The target is the DUF4327 domain-containing protein from Desertifilum.

Target sequence: MSQQVIHPMVKLQRQVQSLVDSKAIKPNDSIWKIALLYGDDWPRWKQELLAYEFTMQDPVGDLLAVEAWDDE

Starting nanobody binder, numbered sequentially along the chain: QVQLVETGGGLVQAGGSLRLSCAASGNNISSYNMGWFRQAPGKQRELVAAILSDDITDYADSVKGRFTISRDNTKGSVYLQMNSLKPEDTAVYYCAALRLGRGLGVDEYWGRGTQVTVSS

Backbone model:
Amino acid sequence: MSQQVIHPMVKLQRQVQSLVDSKAIKPNDSIWKIALLYGDDWPRWKQELLAYEFTMQDPVGDLLAVEAWDDE
Amino acid sequence: QVQLVETGGGLVQAGGSLRLSCAASGNNISSYNMGWFRQAPGKQRELVAAILSDDITDYADSVKGRFTISRDNTKGSVYLQMNSLKPEDTAVYYCAALRLGRGLGVDEYWGRGTQVTVSS
């Protein structure tokens, strides 16, 4: 058992936040842009996003604004 | 460097079809994830279809079953076959090539767009 278990969506948020901080993407870009950047992982990321009721057209900023994720 | 040029736009009646082409020049595009985006007047640009470097495809819900994205890495081209066109498909269509670059950078290239107008 790992010392800490981080909700999978927190990991995605951190990766996306890093891209926004580096100015590689903008908060008003659509979530689809993340899929195009993480293509090898896209089937998994899409599955996670859909499970949390995000659409691919939603802005990246909406994903980053979530402060607490529901129980898995 | 990658340069992208879209062609195949035009005026078409509702129910009709168009095929958009995106010709890439410069670096090999086989390692890029490619997408078609569109922007209608007064609206934000939205992703229409994506084809990933391993040829997995995905589509916006509004175009599923009507549009098909494909690529020919030998020709350096990406295509969007648009069938059963509706007036709400009217937009400028853009081709894009994206991948993660070095050090959290992004390699991101856009074409200048091609107009698609669907009349009722």
């Amino acid at each position: 058992m790992s010392q800490q278990v981080i909700h999978p969506m927190v990991k995605l948020q951190r990766q996306v936040q890093s891209l926004v901080d580096s100015k590689a993407i903008k908060p008003n870009d659509s979530i689809w842009k993340i899929a195009l950047l993480y293509g090898d992982d896209w089937p998994r990321w899409k599955q996670e996003l859909l499970a949390y009721e995000f659409t691919m057209q939603d802005p990246v900023g909406d994903l980053l604004a979530v402060e607490a994720w529901d129980d898995e | 460097q990658v340069q992208l040029v879209e062609t195949g736009g035009g005026l078409v009646q509702a129910g009709g079809s168009l095929r958009l082409s995106c010709a890439a020049s410069g670096n090999n595009i086989s390692s890029y994830n490619m997408g078609w985006f569109r922007q209608a007047p007064g609206k934000q640009r939205e992703l229409v279809a994506a084809i990933l470097s391993d040829d997995i495809t995905d589509y916006a819900d509004s175009v599923k079953g009507r549009f098909t994205i494909s690529r020919d890495n030998t020709k350096g081209s990406v295509y969007l076959q648009m069938n059963s066109l509706k007036p709400e498909d009217t937009a400028v269509y853009y081709c894009a090539a994206l991948r993660l670059g070095r050090g959290l950078g992004v390699d991101e290239y856009w074409g200048r767009g091609t107009q698609v107008t669907v009349s009722s």

All structures and outcomes here are computed predictions, and none has been measured in an experiment.

## Candidate 1

Would L98I with L100W, both in CDR3, hurt the binder's grip on the target?

Result: Yes, binding is predicted to weaken, so the starting design remains the baseline. Binder L98 originally rests against target K33, L36 and L37, and binder L100 against target L19, L37 and Y38. The variant cannot be placed reliably, perhaps because the new shapes fit this largely hydrophobic patch less well.

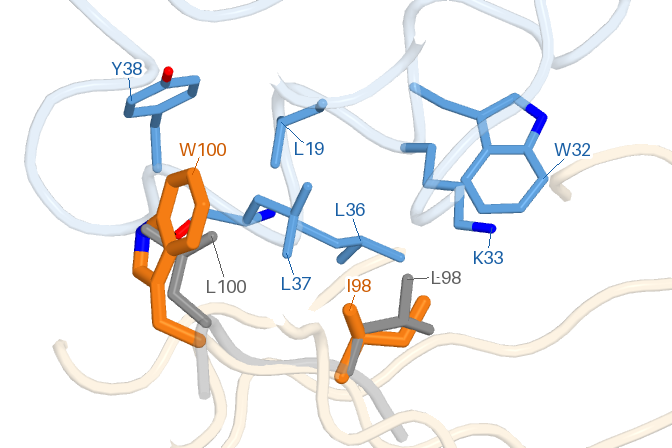
L98I and L100W near target K33, L36, L37 and Y38, with old side chains gray, new ones orange and target residues blue. In every panel, a dashed line is a polar contact in that particular model; the discussion ignores those that don't recur across predictions.

## Candidate 2

What is the net effect of D58Y and Y59L in CDR2?

Result: A predicted loss in binding. In the baseline, binder D58 hydrogen-bonds to target W42 and forms a salt bridge with target K46, while binder Y59 makes no lasting contact. The variant has no dependable pose to show which substitution is responsible.

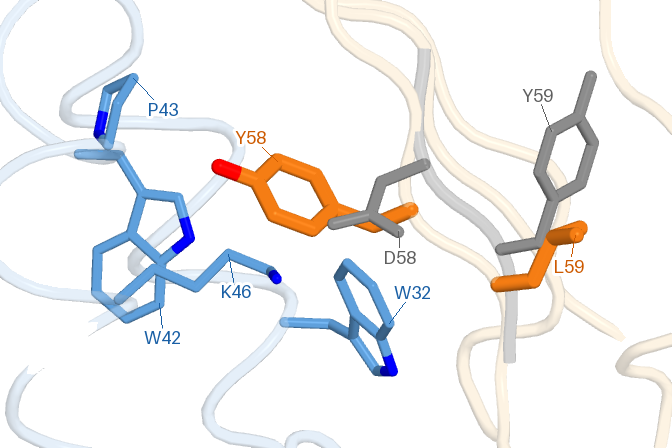
D58Y and Y59L with target W32, W42, P43 and K46.

## Candidate 3

True or false: R102E with G105T, in CDR3, changes binding very little.

Result: False; predicted binding improves, and this becomes the baseline. Neither residue at binder position 102 engages the target steadily, and the new T105 only grazes target A24. However, neighbouring binder L104 gains a backbone hydrogen bond to target S22. Replacing a flexible glycine may steady the loop, though the charge reversal could also contribute.

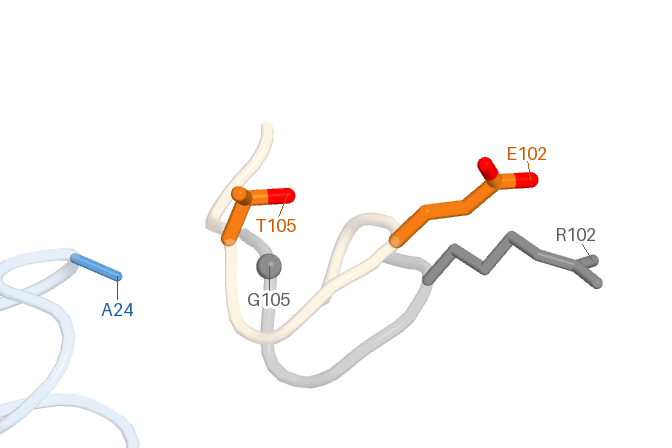
R102E and G105T with target A24.

## Candidate 4

Does R99L with L100K, in CDR3, make a poorer binder than the baseline?

Result: Yes, a poorer one in the model. Binder position 99 only brushes target L37 either way. Binder K100 keeps target Y38 but loses L19 and L37, suggesting that a charged side chain suits these leucines poorly. New contacts, from binder L52 to target L36 and binder S53 to target D40, apparently fail to compensate.

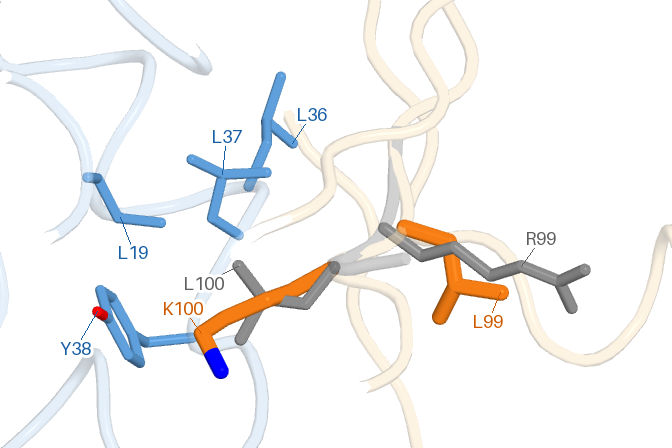
R99L and L100K with target L19, L36, L37 and Y38.

## Candidate 5

Do A50V in CDR2 and L104F in CDR3 weaken or strengthen the grip?

Result: They are predicted to weaken it. Binder V50 packs against target L36, which alanine hardly reached. Binder F104 retains target S18, L19 and the backbone hydrogen bond to S22, but stops packing against that serine. Extra bulk may fit awkwardly at either site.

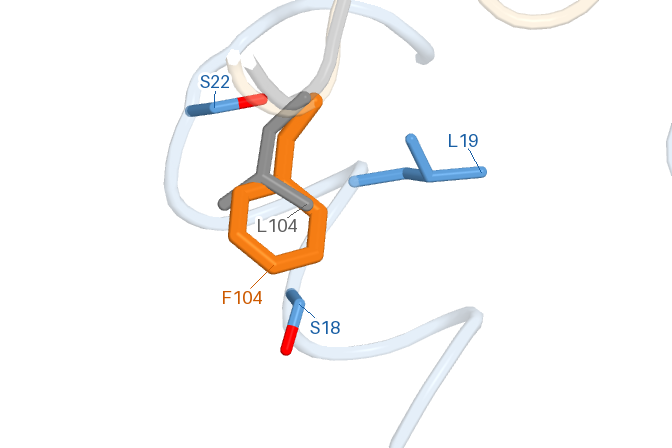
L104F with target S18, L19 and S22.

## Candidate 6

Is D58N in CDR2 with L98P in CDR3 a gain or a loss?

Result: Seemingly a large loss, with no reliable computed pose. Asparagine lacks the charge for binder D58's salt bridge to target K46. Proline removes the leucine lying against target K33, L36 and L37, and may also distort the loop's backbone.

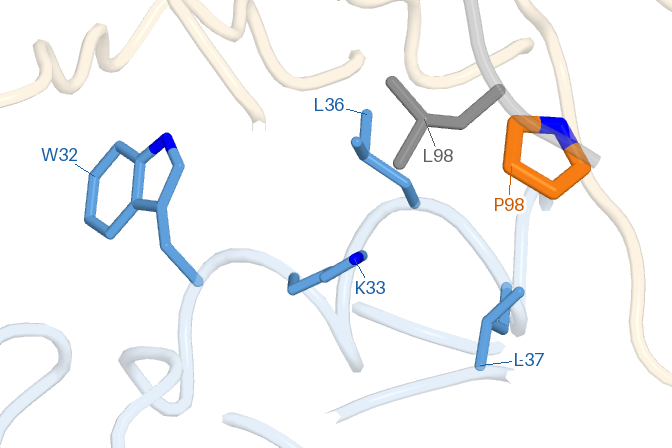
L98P with target W32, K33, L36 and L37.

## Candidate 7

Would L98V with V106T, both in CDR3, hurt the grip?

Result: Yes, weaker binding is expected. The shorter binder V98 still reaches target L36 and L37 but no longer K33. Binder T106 keeps valine's contacts with target A24 and L37, yet brings a hydroxyl to nonpolar neighbours. Either change could account for the loss.

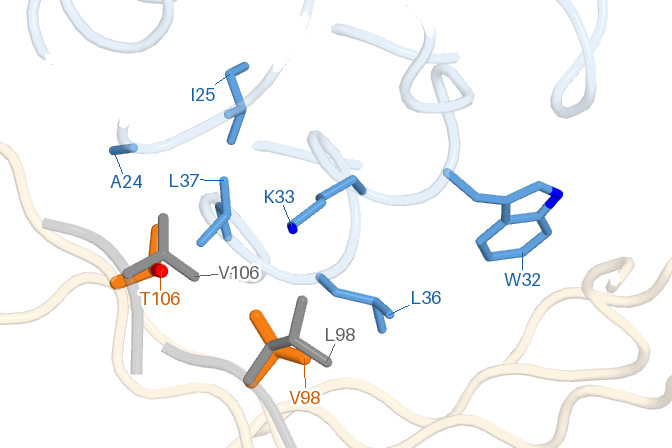
L98V and V106T with target A24, K33, L36 and L37.

## Candidate 8

What is the net effect of D54P in CDR2 and V106I in CDR3?

Result: A predicted gain, and both substitutions join the baseline. Binder D54 sat near the like charge of target D40, whereas neutral proline just skims it. Binder I106 keeps target L37 and trades A24 for I25, and binder L52 gains packing on target L36. Relieved repulsion and a snugger hydrophobic fit are both plausible causes.

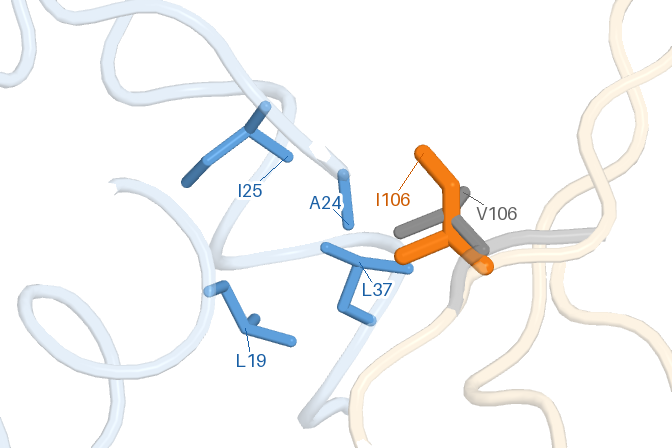
V106I with target L19, A24, I25 and L37.

## Candidate 9

True or false: D58Y with Y59I, in CDR2, changes binding very little.

Result: False; modelled binding improves, giving a new baseline. Binder Y58 gives up aspartate's links to target W42 and K46 and lies against M56, a good partner for an aromatic ring. Binder S53 gains contact with target D40, while binder position 59 still has no steady partner. Candidate 2 also carried D58Y, so the residue at 59 or the intervening substitutions seem to matter; the contacts do not say how.

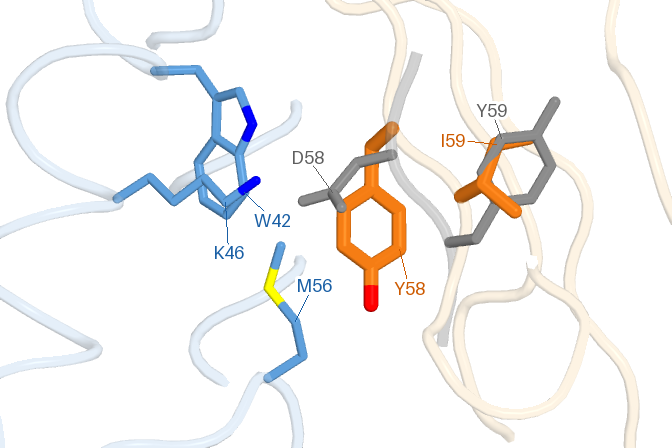
D58Y and Y59I with target W42, K46 and M56.

## Candidate 10

Does N33V in CDR1 with I106N in CDR3 make a poorer binder?

Result: Yes, a far poorer one by prediction, with no trustworthy pose. Binder N33 hydrogen-bonds to the backbone of target L36, which a valine side chain cannot do. Binder N106 would offer a polar amide to hydrophobic target I25 and L37. Both mismatches may contribute.

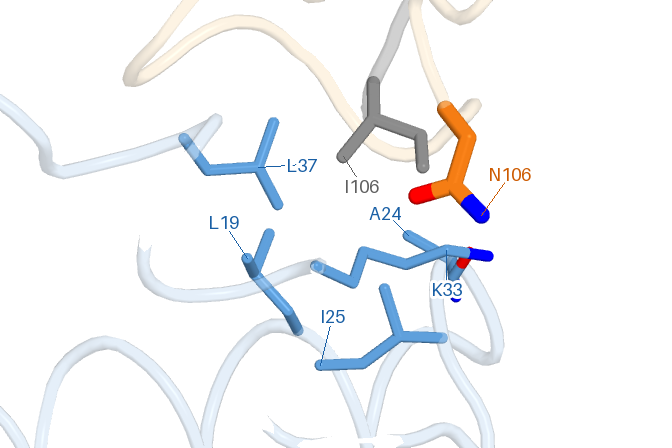
I106N, laid onto the earlier design's pose, with target A24, I25 and L37.

## Candidate 11

Do T105S and I106L in CDR3 weaken or strengthen the grip?

Result: They greatly weaken the predicted grip. In the baseline, binder T105 lightly touches target L19 and A24, and binder I106 sits against target I25 and L37. The variant's placement is uncertain. Both substitutions preserve polarity but remove branching next to the backbone, which may help shape this loop.

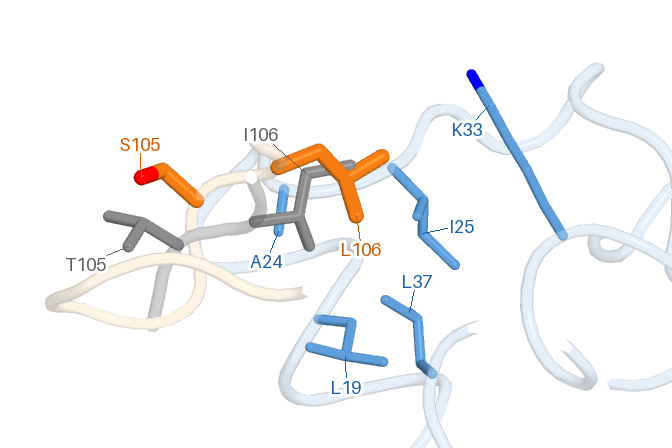
T105S and I106L with target L19, A24, I25 and L37.

## Candidate 12

Is L98I with I106V, in CDR3, a gain or a loss?

Result: Seemingly a loss in computed binding. Binder I98 loses target K33, as valine did, and binder V106 swaps target I25 for A24. Binder L52, S53 and L104 also lose their respective contacts with target A35, D40 and S18, suggesting that small changes in shape can loosen packing farther away.

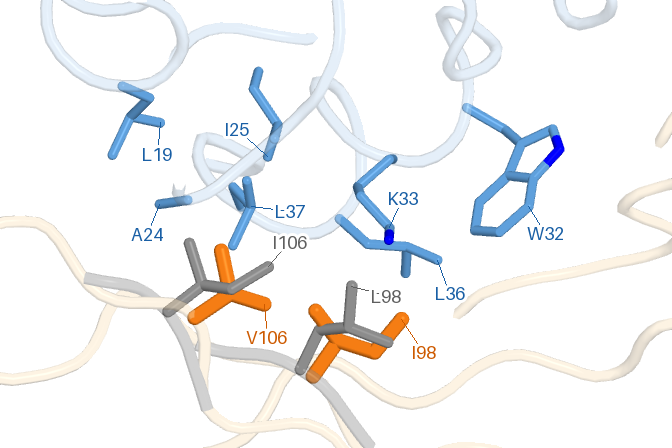
L98I and I106V with target A24, I25, K33, L36 and L37.

## Candidate 13

Would Y58D in CDR2 with L104S in CDR3 hurt the grip?

Result: Yes, binding is predicted to weaken. Binder D58 recovers target W42 and K46 but gives up M56, and binder S53 loses target D40. Binder S104 keeps the backbone bond to target S22 and hydrogen-bonds to S18, but lacks leucine's packing against both. The added polar bonds apparently do not repay the lost packing.

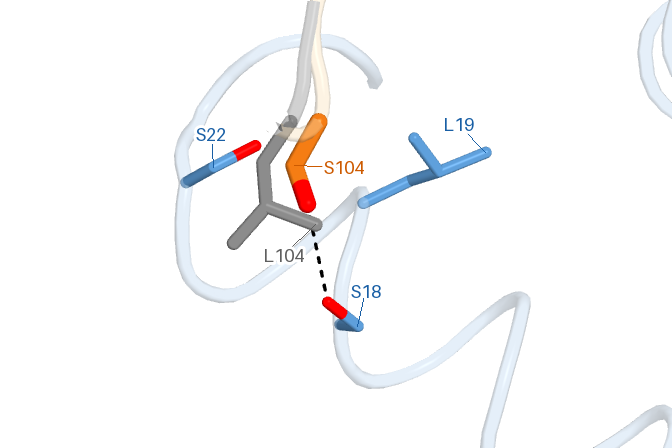
L104S with target S18, L19 and S22.

## Candidate 14

What is the net effect of Y58D and T105G, which restore two starting residues?

Result: A net loss in modelled binding. Binder D58 again exchanges target M56 for W42 and K46, and binder S53 loses target D40. Binder G105 skims target L19 and A24 as threonine did, but binder I106 slips from target I25 to A24. This fits an indirect, loop-shaping role for T105 without proving it.

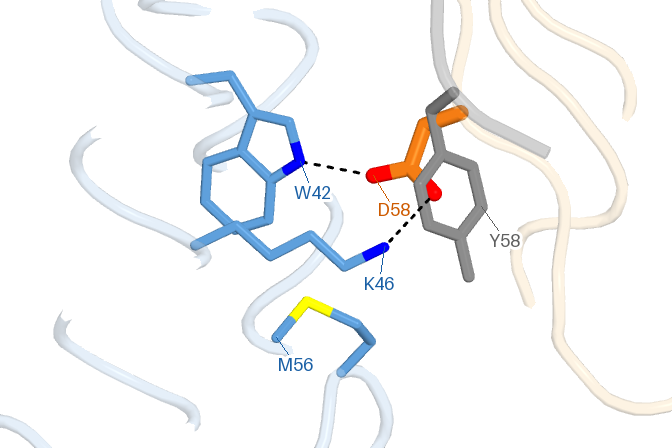
Y58D with target W42, K46 and M56.

## Candidate 15

True or false: G35V in CDR1 with Y58V in CDR2 changes binding very little.

Result: False; predicted binding deteriorates sharply, and no convincing pose emerges. Binder G35 lies just within reach of target L36 and may have no room for a side chain. Binder V58 may also be too short to replace tyrosine against target M56.

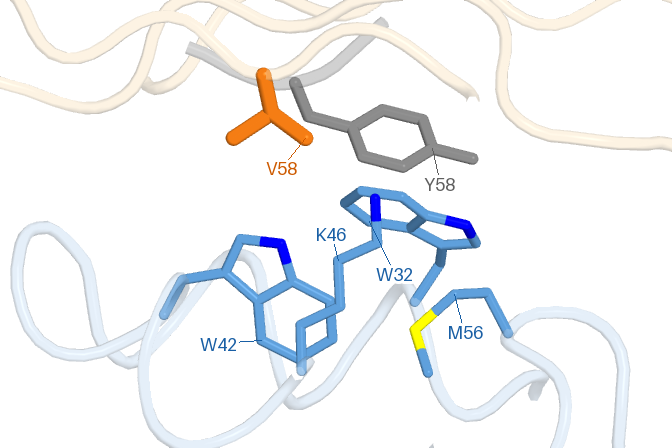
Y58V with target W32, W42, K46 and M56.

## Candidate 16

Does I56L in CDR2 with I106E in CDR3 make a poorer binder?

Result: Yes, it is predicted to be much poorer and cannot be placed with confidence. Binder I56 nestles against target D40, W42 and P43, where leucine would present a different shape. Binder E106 would bring a charge to target I25 and L37, a likely cost, though its effect is not isolated.

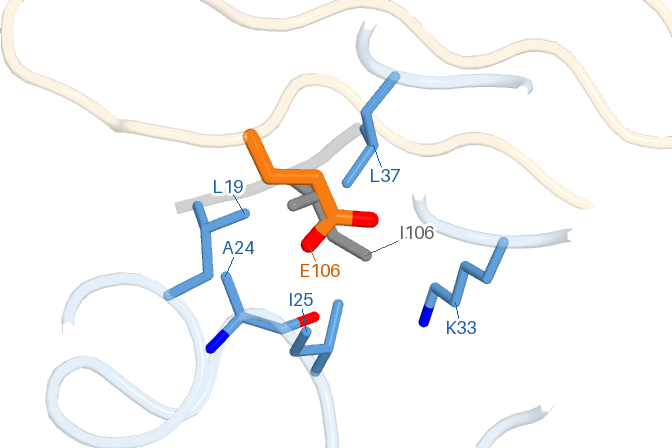
I106E with target A24, I25, K33 and L37.

## Candidate 17

Do N33S in CDR1 and I56T in CDR2 weaken or strengthen the grip?

Result: Neither; the predicted grip is essentially unchanged, and the baseline stays. Binder S33 preserves both the packing on target L36 and the hydrogen bond to its backbone. Binder T56 keeps target P43 but loses D40 and W42, with no evident net cost.

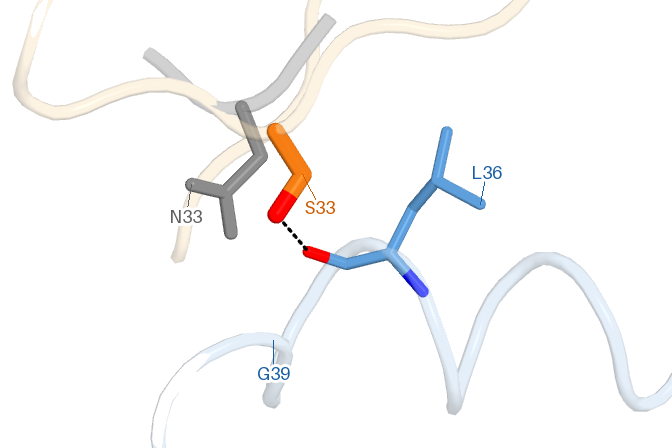
N33S with target L36 and G39.

## What the predictions favor

The best design is candidate 9, carrying D54P, D58Y, Y59I, R102E, G105T and V106I. It is predicted to bind far better than the start, with moderate confidence in the modelled interface.

Final sequence: QVQLVETGGGLVQAGGSLRLSCAASGNNISSYNMGWFRQAPGKQRELVAAILSPDITYIADSVKGRFTISRDNTKGSVYLQMNSLKPEDTAVYYCAALRLGEGLTIDEYWGRGTQVTVSS

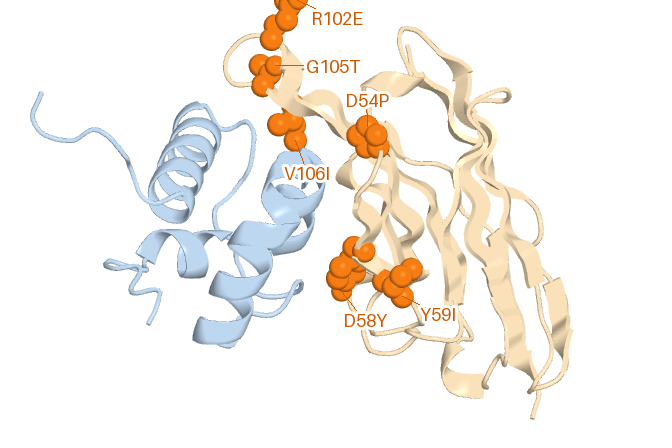
The final complex, with the target pale blue, the binder pale orange and side chains that differ from the start as orange spheres.

The predictions favor hydrophobic coverage around target L36 and L37, with leucines at binder 52, 98 and 100 and isoleucine at 106. Binder L104 holds target S18 and S22, while framework F37, L47 and W110 meet target W32. Polar anchors include binder E108's salt bridge to target K33 and a small hydrogen-bonding residue at binder 33, asparagine or serine.

They also favor threonine at binder 105, a neutral residue at 54 beside target D40, and binder Y58 against target M56 when accompanied by binder I59. Substitutions came in pairs, so these individual preferences are inferences. The changes to avoid are polar or charged residues at binder 100, 104 and 106, replacement of L98, added bulk at 35, 50, 100 or 104, and loss of branching next to the backbone at 105 and 106.